The target is UPF0178 protein AF331_02030, from Bacillaceae.

Target sequence: MVRYDPYHPCVFVDADACPVKEEISRISRRYGFGVVFVASHAHRKSEPEAGEWIYVDSSKESADLYIMNHVRSSDVLVTQDIGLASLVLPKHVYALSPRGKAYKEETIATALDYRYLAAKERRKGKYGKGPKAFTQSDRETFSANFENLLSQIAGD

Starting binder sequence: ENLEEILGFIILVWNIKAGKDKKYKARIFYIKDGKIKEKEEIFKNKEELKKRIEEARKRLKKMKLDPEFIKIADKVMRLLLKLLEQQ

Structure prediction before any mutation:
Amino acid sequence: MVRYDPYHPCVFVDADACPVKEEISRISRRYGFGVVFVASHAHRKSEPEAGEWIYVDSSKESADLYIMNHVRSSDVLVTQDIGLASLVLPKHVYALSPRGKAYKEETIATALDYRYLAAKERRKGKYGKGPKAFTQSDRETFSANFENLLSQIAGD
Amino acid sequence: ENLEEILGFIILVWNIKAGKDKKYKARIFYIKDGKIKEKEEIFKNKEELKKRIEEARKRLKKMKLDPEFIKIADKVMRLLLKLLEQQ
Repeated sequence: MVRYDPYHPCVFVDADACPVKEEISRISRRYGFGVVFVASHAHRKSEPEAGEWIYVDSSKESADLYIMNHVRSSDVLVTQDIGLASLVLPKHVYALSPRGKAYKEETIATALDYRYLAAKERRKGKYGKGPKAFTQSDRETFSANFENLLSQIAGD
Repeated sequence: ENLEEILGFIILVWNIKAGKDKKYKARIFYIKDGKIKEKEEIFKNKEELKKRIEEARKRLKKMKLDPEFIKIADKVMRLLLKLLEQQ
């Protein structure tokens, strides 16, 4: 188990599609946070990033359920999935995307509205481009925002 | 005026305690006039909340929305049902 102190926050990572695992591991260690990477067995690596690795069956819901059942207040979740993020926010979990964008209760409706409008535009044929490739600038933005978040939780 | 609203295709849930009673506060997202709106509903127990989520899932499947959006909404509601079963 990752917690020696039941009140010490941990970082949970939806790891199968996370491009910033090394940054998470390094920065979390600097601020004394335990890290739990949740992945399917199909993504097991011989030299994974430092942290606890939890492998679940290949069902996407297995990873989501593990995370939802184990996060506690003040934990951090890194995920690309707005659905999973929305499920942990009521538990007072800090949710952050791999591009460094915070998911917040007060803005989740706007984010859903944006998704709805984008889907509506695709039905009309007006929306033609998918998400941009993940860049070094994205990696740097994530690292800065993640470090600021952990610093705030740890009390500097 | 538009009196027909499509109710509840994504439900976010918060627990509220009043003494020993556990109640559930949910944010329900719906479509009105081509825009996503929200409202709060309070449920006295998890069975009422589960029924509401199941009704929302049935309505979602009948809506003519983008499949990707339907998938996100249905996943959230399915996972909420599984969490409620574990309580």

All structures and outcomes here come from computer prediction rather than measurement, and real binding may differ.

## Position 29

What does F29M do on the binder's second strand? Computed binding goes up, and this variant becomes the best design so far. Methionine rests against the target's A109 and L112, just as phenylalanine did, while the binder's L12 gains contact with target E105 and its E38 with target A109. The flexible side chain may let the sheet settle more closely, though its own contacts do not explain the gain.

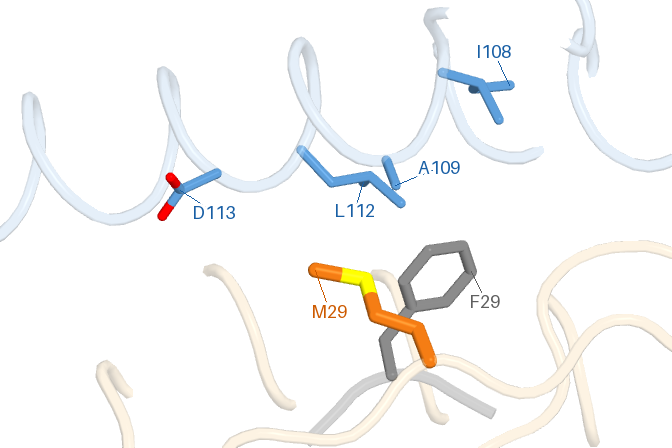
F29M near target I108, A109, L112 and D113, with the old side chain gray, the new one orange and target residues blue. Here and below, any dashes link polar atoms that lie close in one sampled model; only those that persist from model to model count as bonds in the text.

## Position 14

How does W14M fare on the first strand? It underperforms in silico, so tryptophan stays. W14 lies against the target's P90 and E105 and hydrogen bonds to E105. Methionine only grazes P90, and the binder's L12 loses touch with E105 too. The ring probably matters because it offers both a flat face for proline and an NH group for glutamate.

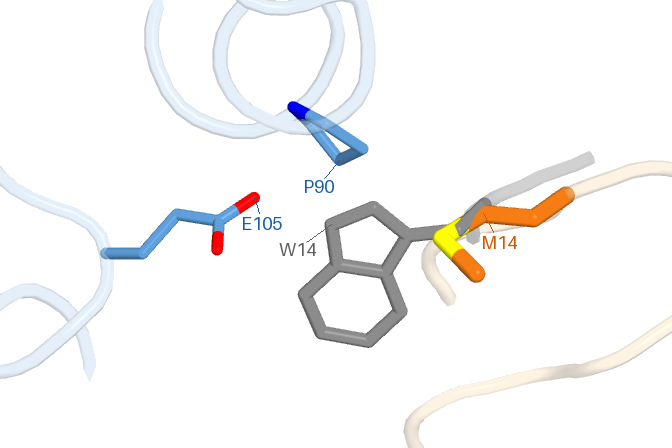
W14M beside target P90 and E105.

## Positions 69 and 79

What follows from F69L/L79F in the binder's second helix? Predicted binding is far weaker, and the pair is dropped. F69 had met the target's Y116, and L79 had nestled among target E61, D64, L65 and L87. The variant cannot be placed reliably on the target, so its contacts are unknown. Losing an aromatic partner for Y116, crowding position 79, or both could be responsible.

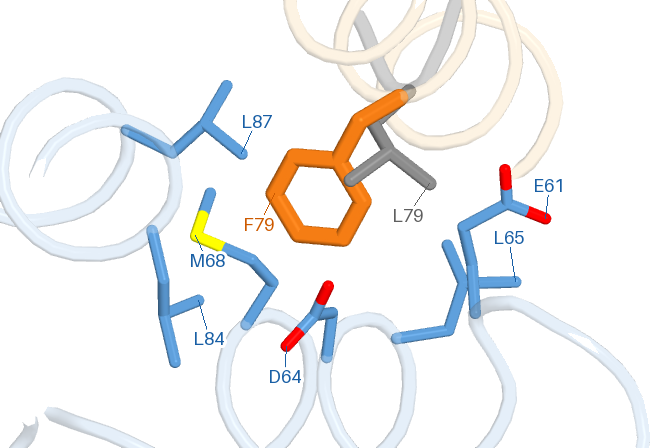
L79F near target E61, D64, L65, M68, L84 and L87, with the variant laid onto the earlier design's pose.

## Positions 38 and 72

And E38M/I72V? Computed binding falls sharply, and neither substitution is kept. On the third strand, methionine touches the target's A109 as glutamate did. In the second helix, I72 had leaned on target I82 and R115, whereas the shorter valine only brushes I82, G83, L112 and R115. Looser packing there is a plausible cause, but the loss of charge at position 38 may also count.

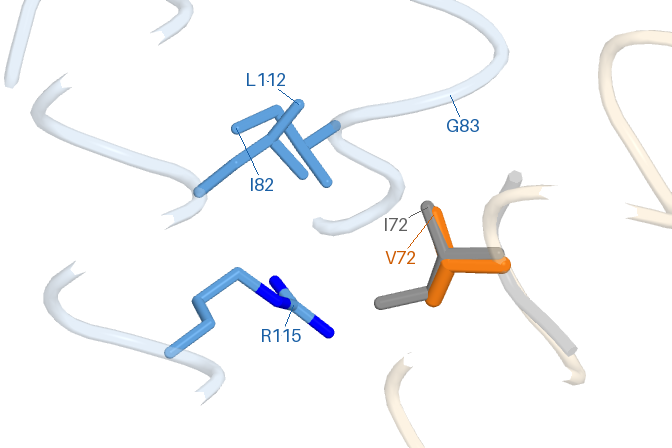
I72V among target I82, G83, L112 and R115.

## Position 79

Does the shape change in L79I matter? Yes, it outperforms in silico and joins M29 in the best design so far. Isoleucine meets the same target residues as leucine, namely E61, D64, L65 and L87, while the binder's I72 loses contact with target R115. These contacts give no clear reason for the gain. Branching nearer the backbone may simply fit this partly hydrophobic site more snugly.

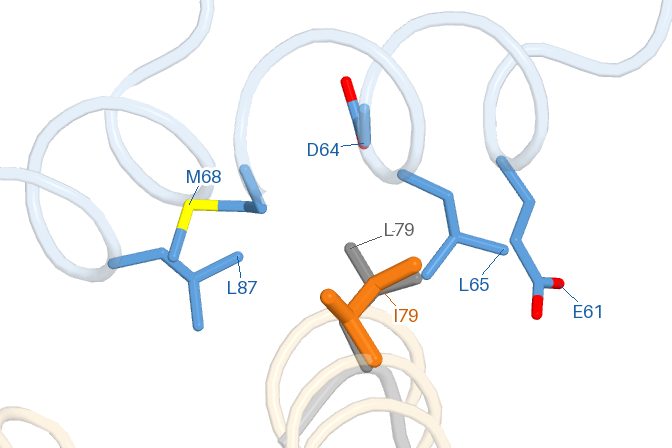
L79I beside target E61, D64, L65, M68 and L87.

## Positions 12 and 29

What happens when L12M/M29L alters two strands at once? Predicted binding is stronger, and both substitutions are carried forward in the best design so far. Just before the change, L12 touches the target's S86 and P90, and the longer methionine extends that reach to E105 and I108. Leucine at 29 covers target A109 and L112, where methionine had by now been touching only L112. Either wider contact could explain the improvement.

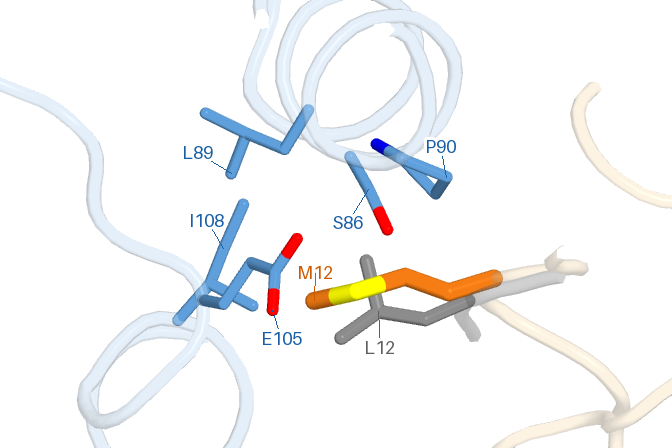
L12M among target S86, L89, P90, E105 and I108.

## Position 83

What is the effect of L83F near the end of the second helix? Computed binding goes down, and leucine remains. L83 sits against the target's L65 and M68. Phenylalanine keeps M68 but trades L65 for the polar N69 and K91, and the binder's I79 also loses target L65. Although binder M12 picks up target L89, the ring seems to disturb a well-matched hydrophobic patch.

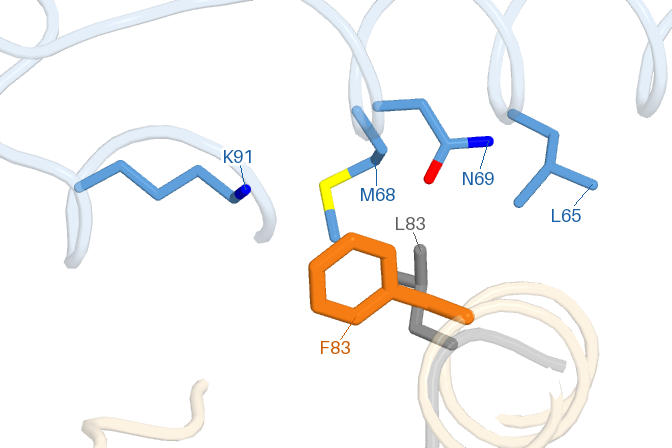
L83F near target L65, M68, N69 and K91.

## Position 11

How does the first strand respond to I11E? The variant underperforms badly in silico and is discarded. The backbone of I11 had hydrogen bonded to the target's S86. Glutamate instead touches target P90 and brings its negative charge close to target E105. The binder's R27 gains a salt bridge to E105, but its M12 loses P90 and E105, and its W14 no longer packs against E105. Repulsion between the two glutamates probably unsettles the strand.

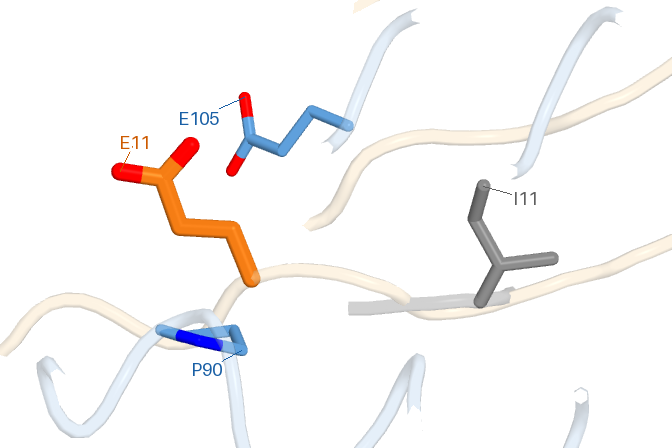
I11E near target P90 and E105, with the old binder laid onto the new pose.

## Positions 11 and 14

What about I11F/W14H? Predicted binding is essentially unchanged, so the best design so far stands. Phenylalanine preserves the backbone hydrogen bond to the target's S86 and adds contact with A109 and L112. Histidine retains tryptophan's contact with target P90 and its hydrogen bond to E105, though with less packing against E105. Binder F9 and M12 also gain target L112 and L89, respectively. Both substitutions may be tolerated, or one may offset the other.

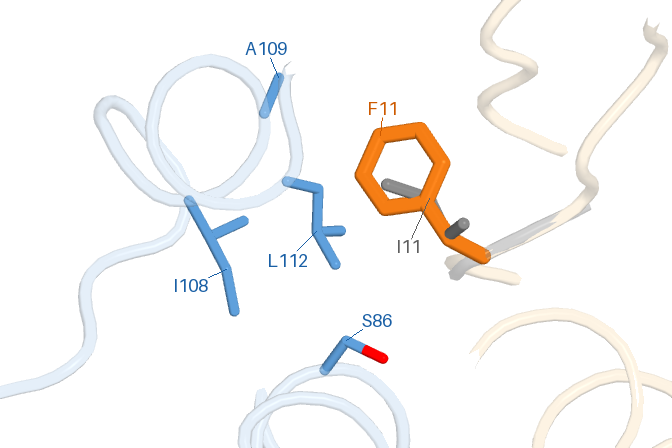
I11F beside target S86, I108, A109 and L112.

## Position 29 again

What comes of L29F, which restores the starting residue? Computed binding holds about level, and leucine is retained. The ring adds the target's I108 to the A109 and L112 contacts. Other small gains, such as binder I36 meeting target L112, come with the loss of binder I11's hydrogen bond to target S86 and binder I72's contact with target I82. This site appears to accept several hydrophobic side chains, with a preference that may depend on the rest of the binder.

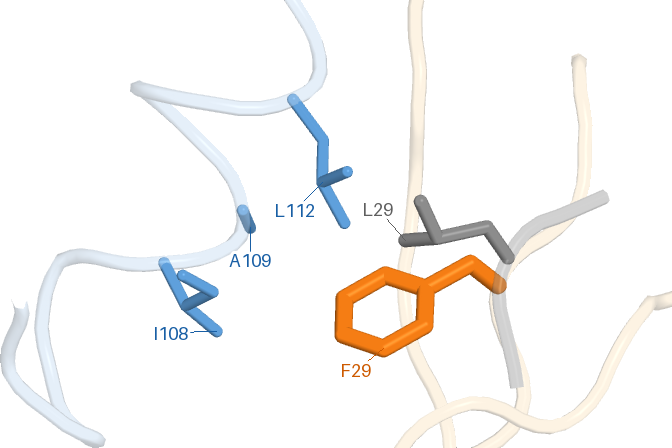
L29F against target I108, A109 and L112.

## Position 12

Where does M12K lead? Predicted binding is much weaker, so methionine stays. Lysine keeps the target's P90 and forms a salt bridge with E105, as does binder R27, but it gives up methionine's contacts with target S86 and I108. Binder I11 loses its hydrogen bond to S86, and binder W14 stops packing against P90 and E105. The new charge pairs apparently cannot replace the close nonpolar fit along this strand.

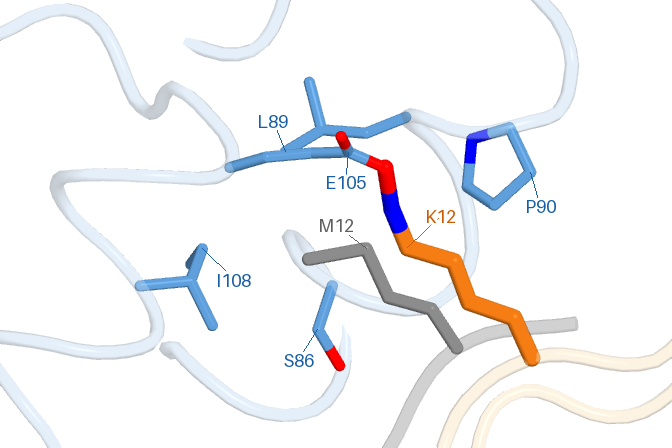
M12K among target S86, L89, P90, E105 and I108.

## Position 86

Does Q86E, at the tip of the second helix, make a difference? It performs about the same in silico and is not adopted. Glutamine only skims the target's N69, while glutamate hydrogen bonds to it. A bond at the rim of the interface probably adds little, since water can satisfy the same groups.

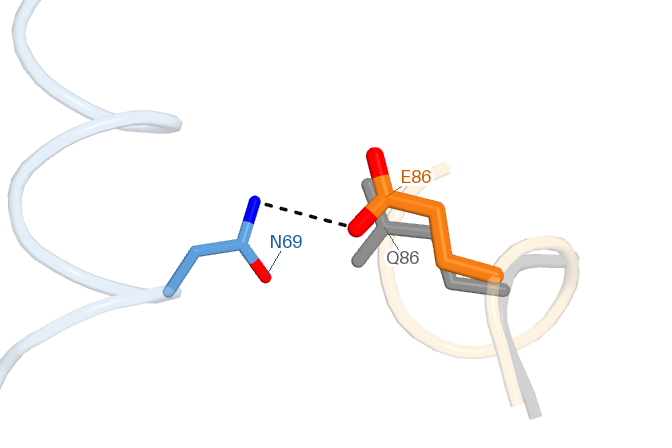
Q86E beside target N69.

## Position 36

How does I36Y play out on the third strand? Computed binding hardly moves, and isoleucine is left in place. I36 lies against the target's D113 and Y116, whereas tyrosine touches A109 instead. Exchanging one contact area for another on the same target helix seems to be an even trade.

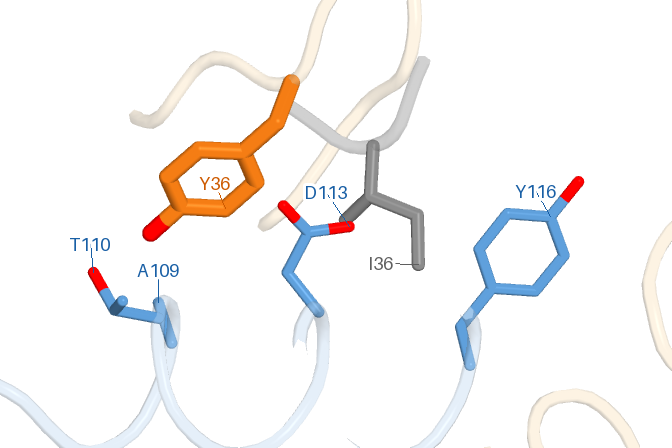
I36Y near target A109, T110, D113 and Y116.

## Position 12 again

What does M12V bring? Predicted binding is weaker, and the substitution is set aside. Of methionine's target partners, S86, P90, E105 and I108, valine reaches only P90, and the binder shifts on the target. Binder I11 loses its hydrogen bond and binder W14 its packing. New contacts from binder F9, R27 and I31 to target L112, E105 and Y114, respectively, do not compensate. Together with the lysine result, this suggests that position 12 needs length as well as nonpolar character.

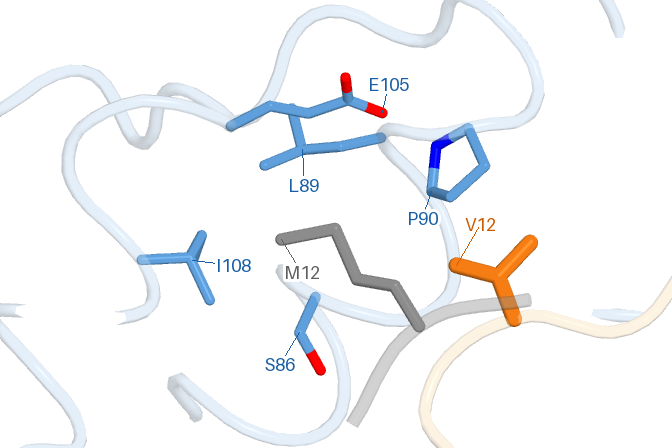
M12V among target S86, L89, P90, E105 and I108.

## Position 76

What is the outcome of V76S in the middle of the second helix? Computed binding drops, so valine is kept. V76 fits against the target's G83 and L87, which the small, polar serine scarcely reaches. The binder's K75 also ends up near the like-charged K60 of the target. Glycine has no side chain, and valine probably fills the resulting hollow better.

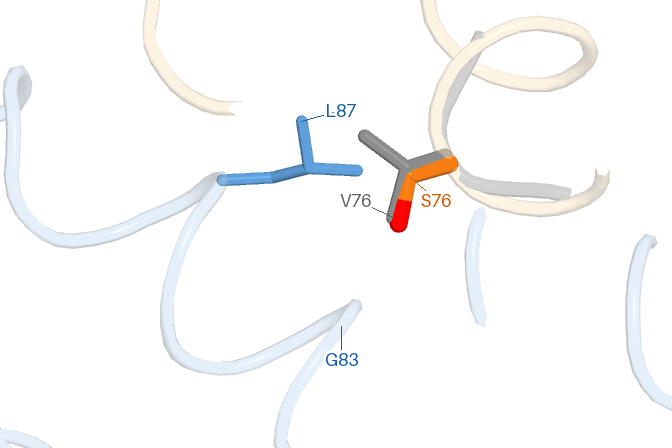
V76S beside target G83 and L87.

## Positions 66 and 79

How does D66W/I79Y compare? It underperforms by a wide margin in silico and is not carried forward. D66, in a binder loop, had touched the target's A119, and I79 had met target E61, D64, L65 and L87. No dependable bound structure emerges for the variant. Both variants with an aromatic ring at 79 behave this way, which hints at crowding, but each carries a second substitution that could be the cause.

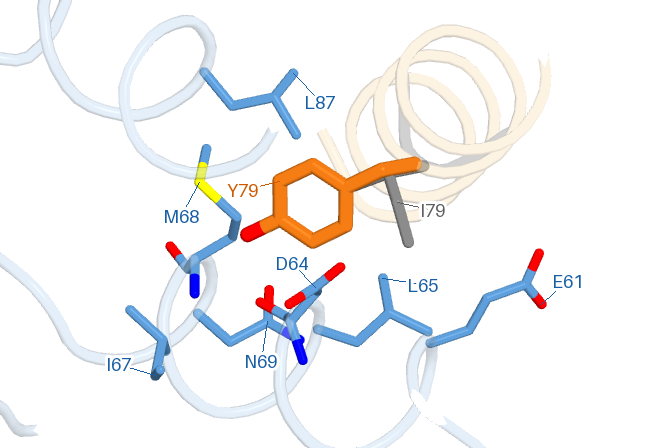
I79Y near target E61, D64, L65, I67, M68, N69 and L87, with the variant laid onto the earlier design's pose.

## What the target wants

The best design overall carries L12M/F29L/L79I. Its predicted binding is far stronger than that of the starting binder, and its interface is modelled with confidence.

Final binder sequence: ENLEEILGFIIMVWNIKAGKDKKYKARILYIKDGKIKEKEEIFKNKEELKKRIEEARKRLKKMKLDPEFIKIADKVMRILLKLLEQQ

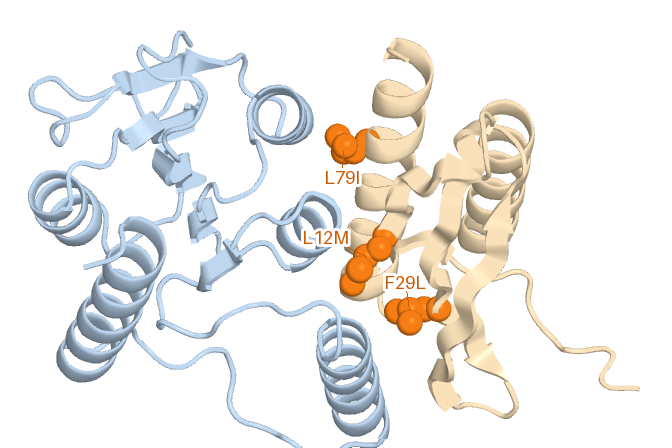
The whole final complex, with the target pale blue, the binder pale orange and the side chains that differ from the start as orange spheres.

On the binder's sheet, the predictions favor a long, nonpolar methionine at 12, spanning the target's S86, P90, E105 and I108. Beside it belong an uncharged residue at 11, its backbone bonded to target S86, and a ring at 14 that can cover target P90 and hydrogen bond to E105. Position 29 suits a hydrophobic side chain facing target A109 and L112, while 36 and 86 leave some freedom.

On the binder's second helix, they favor aliphatic side chains: isoleucine at 79 and leucine at 83 around target L65, valine at 76 over target G83 and L87, and probably isoleucine at 72 against target I82. Salt bridges border this patch, joining binder K75 to target D64 and D81, binder R78 and K82 to target E61, and binder E68 to target R115, though none is tested directly.

The predictions argue against glutamate at 11, lysine or valine at 12, methionine at 14, serine at 76 and phenylalanine at 83, and less certainly against aromatic rings at 79. Across these variants, they favor preserving close nonpolar packing over adding a salt bridge or a hydrogen bond at the rim.